# Mutating a helical minibinder against an Omp19 domain-containing protein

The target is an alkaline proteinase inhibitor/outer membrane lipoprotein Omp19 domain-containing protein from Methylobacteriaceae, possibly a single domain of it: MVATGRSSVVGSWNATDAAGSCKVSLSSTPSLDLYKASAAGCGNKDLAKVSAWDFRDGEVYLYQPGGTVTARLRQAGGGLEGALSKSGAQLSMAR

The starting binder has 86 residues: NSEVERLMFILEMFREEYDRLMRLLQRFKRIVKNLKSGGSGNSKNELSYYQSKVSILESQMEMIFRIYKIYRKIYLKVKALQELQQ

Predicted complex (target, then binder):
């Protein structure tokens, strides 16, 4: 059985994109209808703004202040894979 | 631009206020739980006071979320239009 719930992705992740690597933390702390997230040391300016996340339709959604989606990530091989919504550039997260 | 930025700050203010009220709600619910389980007969008024506070907080949070959703629809439309103008 594969854990598909929100709790399986909570924690600290090493995010990698064209601008390099940084830390993205996905918290279990609620914030209105989402969960708190943070990003540290990110070179990509949209990724650096990440402040919230949610798990829906089997995927992780990363959000900026105001609720704009920064990325939509699917679970793949123990990590998260997807694209930055604004540029379409690849984003991967591993731990 | 500044209109989109202003709406974003309003949305984040509502999110922050909701989260503040949620923390307060959790505290009051814990007080109510402790008063019910304590077995003390010294303050039925104290229990009623905190139960009233819980009800008020729940109503305030519901209203904030309703208002937040309205502003979120506006914000997302305005932001999408701004991006088309680039």
């Amino acid at each position: 059985m594969v854990a598909t719930g929100r709790s399986s992705v909570v924690g600290s992740w090493n995010a990698t994109d064209a601008a390099g690597s940084c830390k993205v933390s996905l918290s279990s702390t609620p914030s209105l209808d989402l969960y708190k997230a943070s990003a540290a040391g990110c070179g990509n300016k949209d990724l650096a703004k990440v402040s919230a996340w949610d798990f829906r339709d089997g995927e992780v959604y990363l959000y900026q202040p105001g609720g704009t989606v920064t990325a939509r990530l699917r679970q793949a091989g123990g990590g998260l894979e997807g694209a930055l919504s604004k540029s379409g550039a690849q984003l991967s997260m591993a731990r | 631009n500044s209109e989109v930025e202003r709406l974003m700050f309003i949305l984040e203010m509502f999110r922050e206020e909701y989260d503040r009220l949620m923390r307060l709600l959790q505290r009051f619910k814990r007080i109510v739980k402790n008063l019910k389980s304590g077995g003390s007969g010294n303050s039925k008024n104290e229990l009623s006071y905190y139960q009233s506070k819980v009800s008020i907080l729940e109503s305030q949070m519901e209203m904030i979320f309703r208002i937040y959703k309205i502003y979120r629809k506006i914000y997302l439309k305005v932001k999408a239009l701004q991006e088309l103008q680039q």

The site consists mainly of two target loops. On one, Ser31, Leu32 and Asp33 offer a hydroxyl, a hydrophobic side chain and a negative charge, with Lys36 on a strand nearby. The binder meets this loop with Arg15, Tyr18 and Asp19 from its first helix, and Phe65, Tyr68 and Arg72 from its second. The other target loop, bearing Pro65, Gly66 and Thr68, touches the binder's Met8, Leu11, Glu12, Tyr75 and Lys79.

All complexes here are computer models, so the binding outcomes drawn from them are predictions, not measurements. Every mutation is in the binder, and each mutant is built on and compared with the template, the best design so far.

## What happens with glutamate in place of Met8, Asp19 and Gln26?

Predicted affinity is far lower. Position 8 moves from the target's Pro65 to Gly66, while position 26 stays out of contact. Glu19 keeps the hydrogen bond to target Ser31 and gains a salt bridge with Lys36, but loses the bond to Leu32's backbone. The longer side chain may fit this loop poorly, though the other mutations could share the blame.

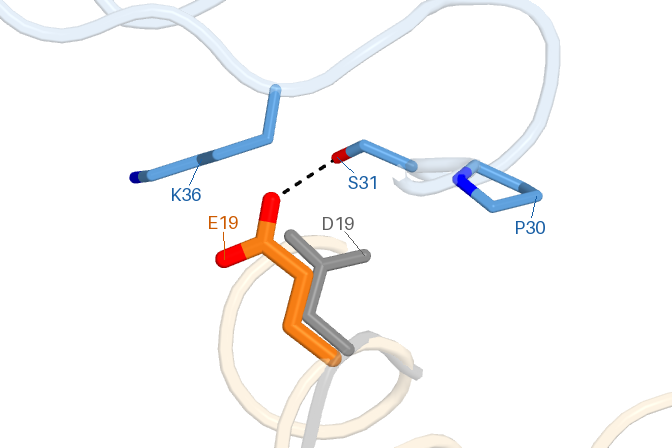
Glutamate in place of Asp19, with the old binder laid onto the new pose, the old side chain gray, the new one orange, and target Pro30, Ser31 and Lys36 blue. These views use one predicted model apiece and draw its polar contacts as dashes; the text goes by what most predictions agree on, which may be fewer bonds.

## How does the binder fare with glutamine in place of Arg15 and methionine in place of Asp19?

It comes out far behind in the prediction, and its position on the target is uncertain. In the template, Arg15 hydrogen-bonds to target Ser31, lies against Leu32 and pairs with Asp33, while Asp19 bonds to Ser31 and the Leu32 backbone. Glutamine lacks the charge and methionine the polar oxygens, so this network probably unravels.

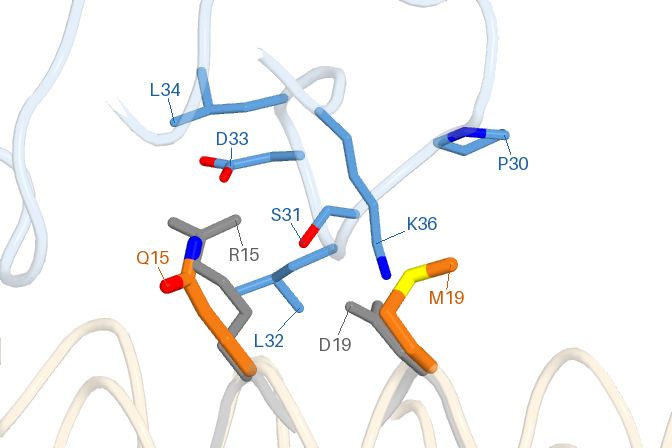
Glutamine in place of Arg15 and methionine in place of Asp19, laid onto the template's pose beside target Ser31, Leu32 and Asp33.

## What follows from threonine in place of Leu11 and Arg15, and glycine in place of Asp19?

Computed binding goes down sharply, and no reliable complex emerges. Leu11 had touched target Gly66, while Arg15 and Asp19 held the Ser31 loop. Threonine is probably too short to stand in for arginine, and glycine both removes a hydrogen-bonding side chain and tends to loosen helices.

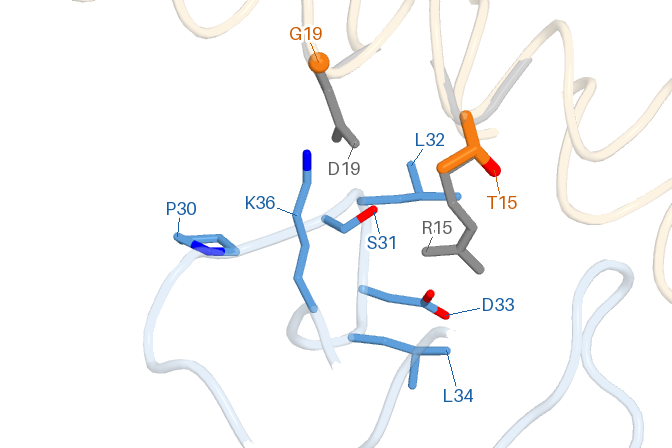
Threonine in place of Arg15 and glycine in place of Asp19, laid onto the template's pose near target Ser31, Leu32 and Asp33.

## What do glycine in place of Ser43 and valine in place of Lys79 do?

The predicted effect is positive, and both second-helix mutations enter the template. Position 43 has no lasting target contact before or after. Lys79 had rested against target Thr68, which the shorter valine only grazes. These contacts do not explain the gain.

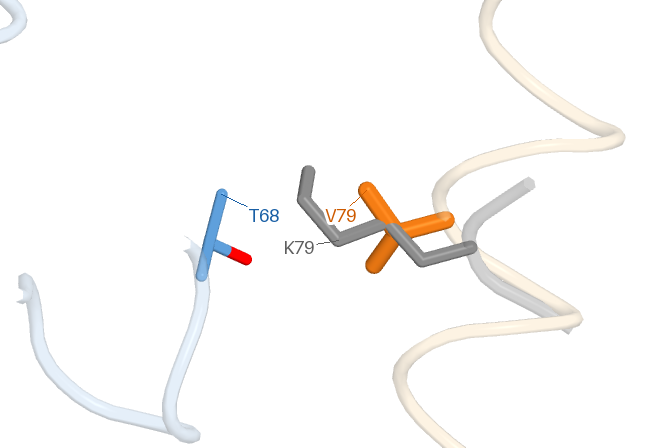
Valine in place of Lys79, beside target Thr68.

## What about methionine in place of Leu11, asparagine in place of Asp19 and alanine in place of Ser59?

Predicted affinity is much lower, although little changes at the interface. Met11 still touches target Gly66, Asn19 keeps the hydrogen bonds to target Ser31 and Leu32, and position 59 stays out of contact. The binder's Glu12 does lose its bond to the Gly66 backbone. Neutral asparagine may also accept hydrogen bonds less strongly than aspartate, but its effect is not isolated.

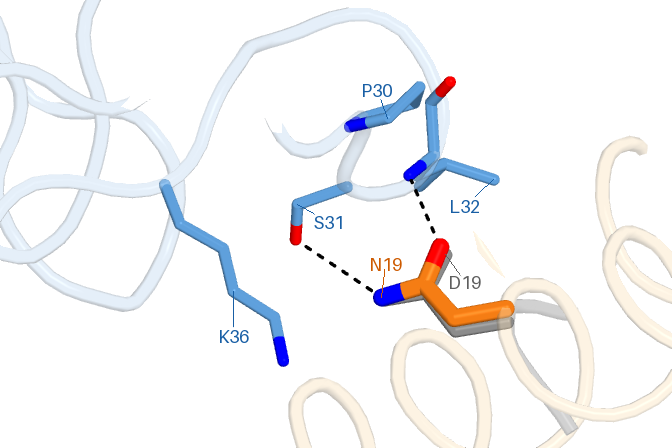
Asparagine in place of Asp19, with target Pro30, Ser31, Leu32 and Lys36.

## What comes of proline in place of Leu11 and phenylalanine in place of Tyr18?

This mutant falls behind in the prediction. Pro11 gives up the contact with target Gly66, while Phe18 keeps target Leu32 and adds Ser31. The binder's Arg15 gains contact with target Leu34 but loses its bond to the Ser31 side chain. Proline, which lacks the backbone hydrogen a helix uses, is a plausible cause.

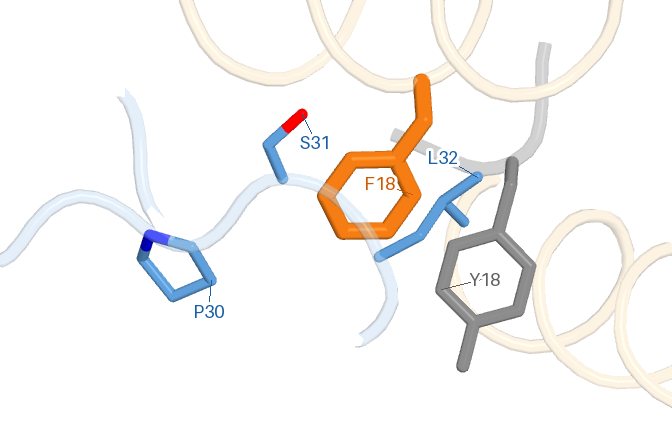
Phenylalanine in place of Tyr18, near target Pro30, Ser31 and Leu32.

## How do threonine in place of Met8 and tyrosine in place of Arg15 compare?

Their predicted effect is strongly negative, and the binder cannot be placed with confidence. Met8 had leaned on target Pro65, and Arg15 had touched target Leu32 and bonded to Ser31's backbone and side chain. A rigid, neutral ring probably cannot reproduce arginine's hydrogen bonds.

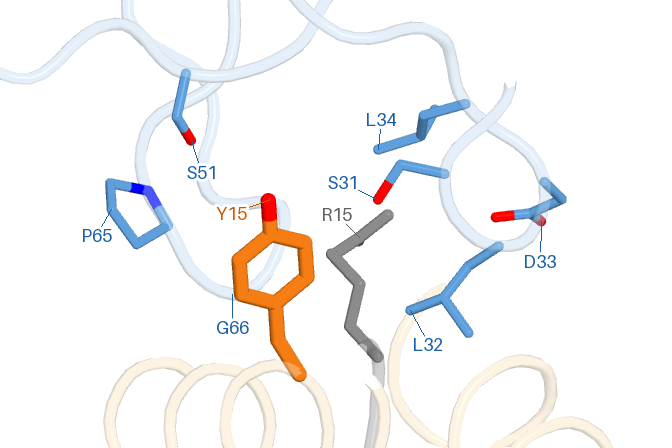
Tyrosine in place of Arg15, among target residues including Ser31, Leu32, Asp33 and Pro65.

## What changes with leucine in place of Phe14, alanine in place of Ser48 and lysine in place of Arg72?

Computed binding goes up, and all three mutations join the template. Lys72 preserves the salt bridge with target Asp33, Leu14 brushes target Leu32 where phenylalanine had no steady contact, and position 48 stays off the interface.

The binder also shifts. Its Arg15, Tyr18 and Asp19 gain packing against target Leu34, Ser31 and Lys36 respectively, while its Met8, Leu11 and Asp19 lose packing against target Pro65, Gly66 and Ser31. The new seating may account for the gain, but no single mutation can be credited.

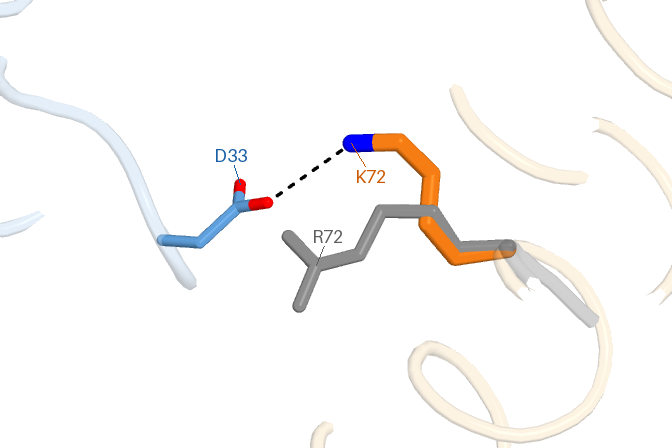
Lysine in place of Arg72 beside target Asp33, with the old binder laid onto the new pose.

## What results from glutamine in place of Glu16, tryptophan in place of Tyr18 and isoleucine in place of Leu76?

Predicted affinity is about the same, so the template stays. Positions 16 and 76 remain out of contact. Trp18 covers target Ser31 and Leu32 as tyrosine did and also reaches Pro30, suggesting room for a larger ring but little reward.

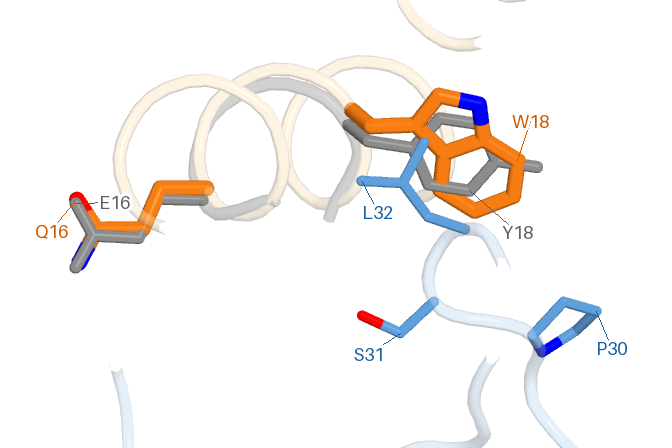
Tryptophan in place of Tyr18 and glutamine in place of Glu16, with target Pro30, Ser31 and Leu32.

## What happens with arginine in place of Leu11 and Asn42, and tryptophan in place of Tyr18?

Computed binding drops steeply. Position 11, previously free of the target, forms a salt bridge with its Asp33, and Trp18 bonds to its Pro30 backbone. Arg42, in a binder loop, makes no contact. Meanwhile the binder's Glu12, Asp19 and Phe65 lose packing against target Pro65, Lys36 and Asp33. Since the previous mutant tolerates tryptophan, Arg11 is a likelier cause, perhaps crowding an aspartate already served by two positive side chains.

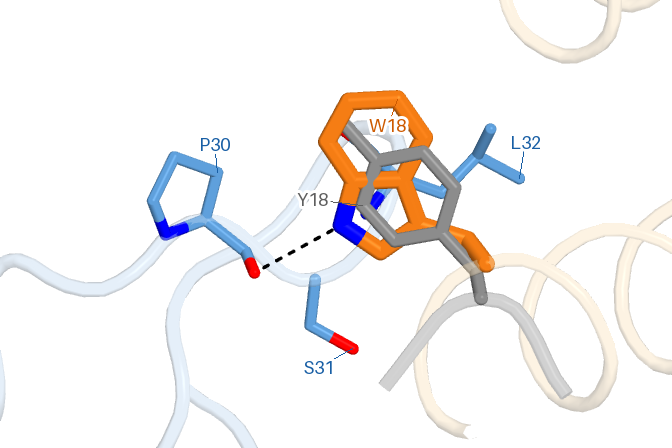
Tryptophan in place of Tyr18, beside target Pro30, Ser31 and Leu32.

## What about phenylalanine in place of Arg15, and tryptophan in place of Tyr18 and Phe65?

The mutant lands far behind in the prediction, with no dependable binding arrangement. Phenylalanine cannot supply Arg15's backbone bond to target Ser31 or its salt bridge with Asp33. Two bulkier rings might also crowd target Leu32, which both Tyr18 and Phe65 touch in the template.

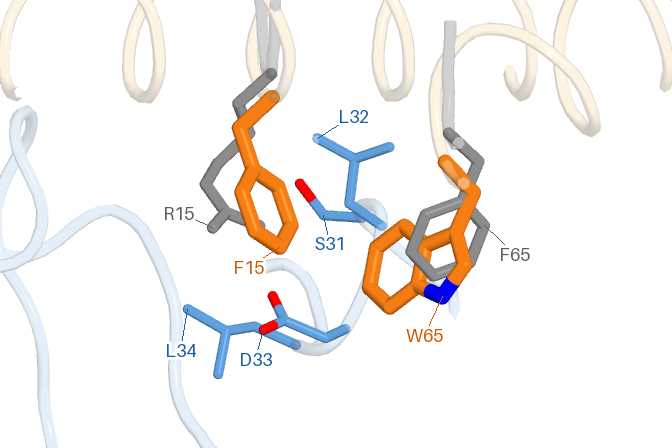
Phenylalanine in place of Arg15 and tryptophan in place of Phe65, laid onto the template's pose by target Ser31, Leu32, Asp33 and Leu34.

## What do isoleucine in place of Leu14, asparagine in place of Tyr18 and methionine in place of Phe65 do?

The predicted effect is large and negative. Position 14 still only grazes target Leu32. Asn18 and Met65 keep touching that leucine but lose target Ser31 and Asp33 respectively. The binder's Glu12 also loses its bond to target Gly66, and Arg15 its contact with Leu34. Broad aromatic rings may cradle the loop better than these smaller side chains.

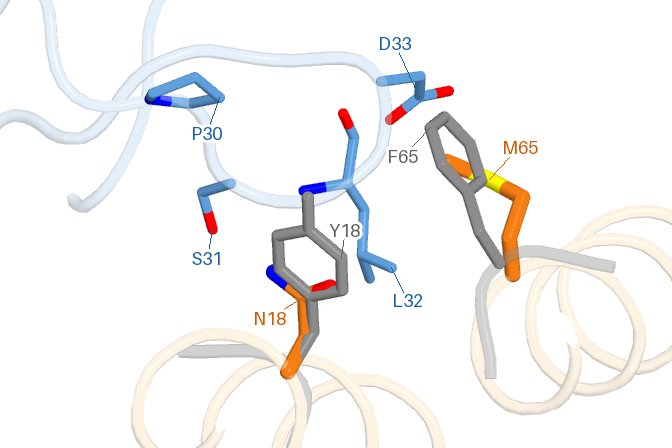
Asparagine in place of Tyr18 and methionine in place of Phe65, with target Pro30, Ser31, Leu32 and Asp33.

## How does the binder fare with glutamate in place of Tyr18 and Asp19?

Its predicted affinity is far lower, and its placement is unresolved. Tyr18 had covered target Ser31 and Leu32, while Asp19 bonded to Ser31 and paired with Lys36. A charge beside the hydrophobic leucine is probably unfavorable, and lengthening residue 19 may compound the problem.

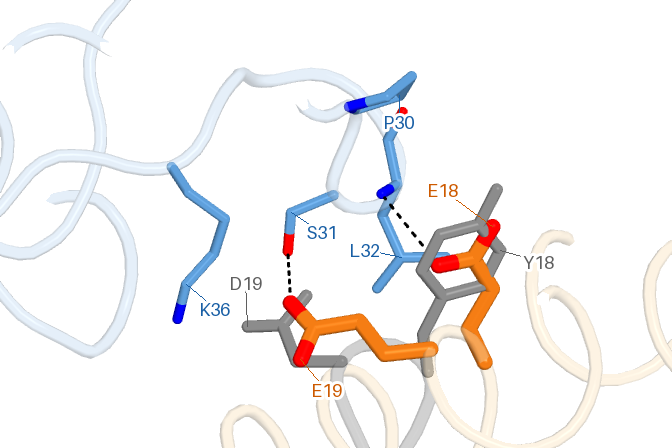
Glutamate in place of Tyr18 and Asp19, near target Pro30, Ser31, Leu32 and Lys36.

## What follows from glutamate in place of Asp19 and arginine in place of Lys72?

Computed binding goes down by a wide margin. Glu19 retains the bonds to target Ser31 and Lys36, though not the packing against Lys36, and Arg72 still pairs with target Asp33. But the binder shifts: Tyr75 gains contact with target Gly66, Glu12 loses its bond there, and Arg15 loses its bonds to target Ser31 and Asp33. Glutamate's extra carbon may displace the helix, although restoring Arg72 could contribute too.

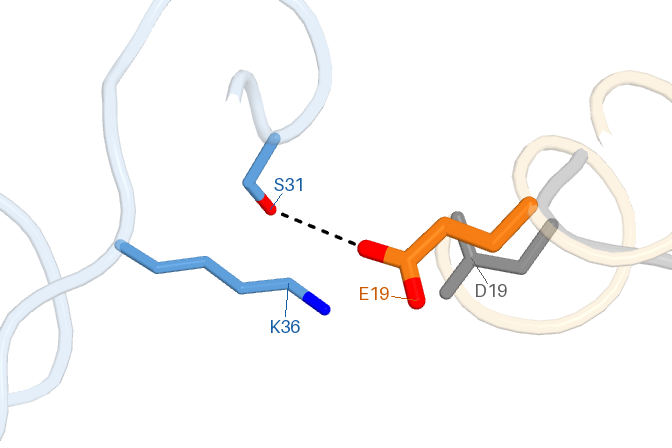
Glutamate in place of Asp19 beside target Ser31 and Lys36, with the old binder laid onto the new pose.

## What comes of tryptophan in place of Tyr18 and tyrosine in place of Met22?

The mutant comes out roughly level in the prediction, and neither mutation is kept. Trp18 adds target Pro30 to its contacts, and Tyr22, one helical turn along, extends from Pro30 to Thr29. The binder's Asp19 trades packing against target Lys36 for Ser31. Covering more of this edge apparently adds little.

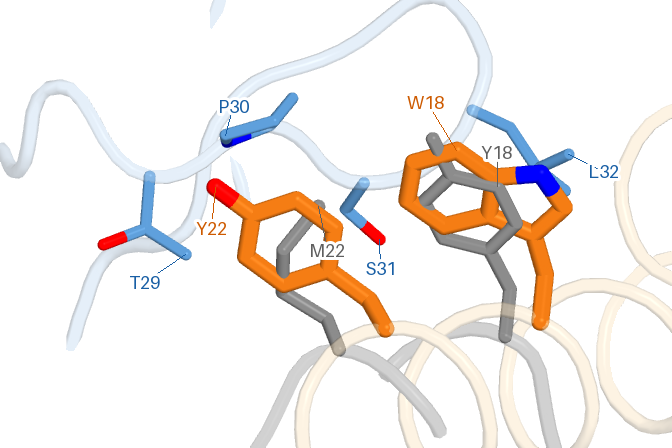
Tryptophan in place of Tyr18 and tyrosine in place of Met22, with target Thr29, Pro30, Ser31 and Leu32.

## What changes with methionine in place of Leu14 and serine in place of Tyr68?

Predicted affinity is much lower. Met14 skims target Leu32 as leucine did. Ser68 still touches Leu32 but loses tyrosine's packing and hydrogen bond with target Asp33. New packing appears elsewhere, yet the binder's Arg15 and Tyr18 lose their hold on target Ser31, and Glu12 leaves Pro65. Serine's hydroxyl probably cannot reach far enough to replace tyrosine's.

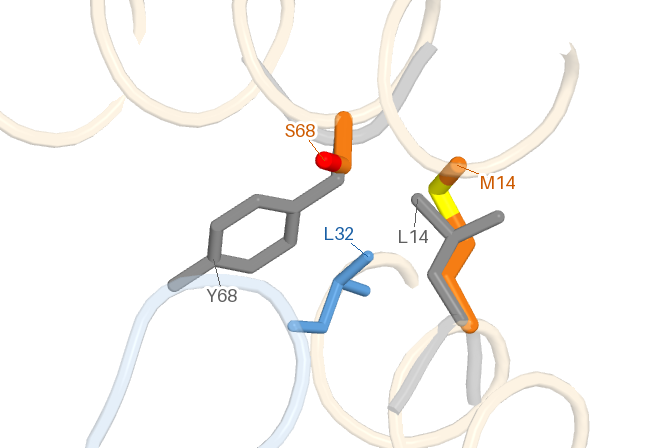
Serine in place of Tyr68 and methionine in place of Leu14 near target Leu32, with the old binder laid onto the new pose.

## The final design and what the target wants

The best design carries leucine in place of Phe14, glycine in place of Ser43, alanine in place of Ser48, lysine in place of Arg72 and valine in place of Lys79. It comes out ahead of the start in the prediction, with a confidently modeled interface.

Its sequence is: NSEVERLMFILEMLREEYDRLMRLLQRFKRIVKNLKSGGSGNGKNELAYYQSKVSILESQMEMIFRIYKIYKKIYLKVVALQELQQ

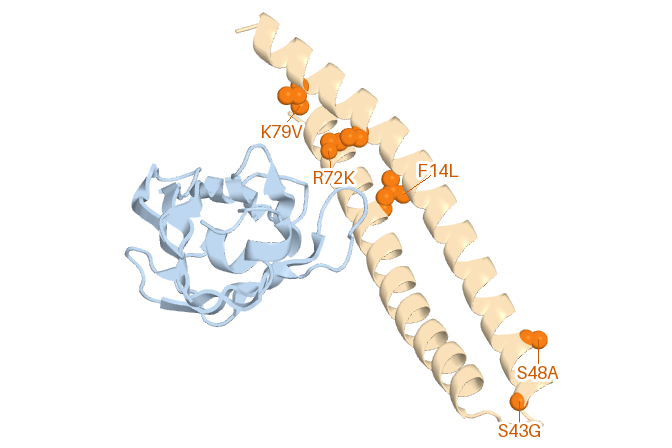
The final complex, with the target pale blue, the binder pale orange and side chains that differ from the start as orange spheres.

The predictions favor a binder that grips the target's Ser31, Leu32 and Asp33 with both helices. On the polar side, they favor arginine at 15 to span the Ser31 backbone and Asp33, a short aspartate at 19 between Ser31 and Lys36, and a positive side chain at 72, here lysine, facing Asp33. Around target Leu32 they favor aromatic rings at 18, 65 and 68, with tyrosine at 68 also bonding to Asp33. At the edges, the binder's Met8 and Glu12 hold the target's Gly66 loop, and Met22 covers its Pro30.

Because every mutant combines mutations, these preferences are inferences. Still, the predictions consistently disfavor mutants that replace Arg15 or Asp19, even with close relatives. They also argue against smaller, nonaromatic residues at 18, 65 and 68, and against proline or arginine at 11. An added salt bridge or wider coverage does not by itself raise predicted affinity, particularly when existing contacts are lost in exchange.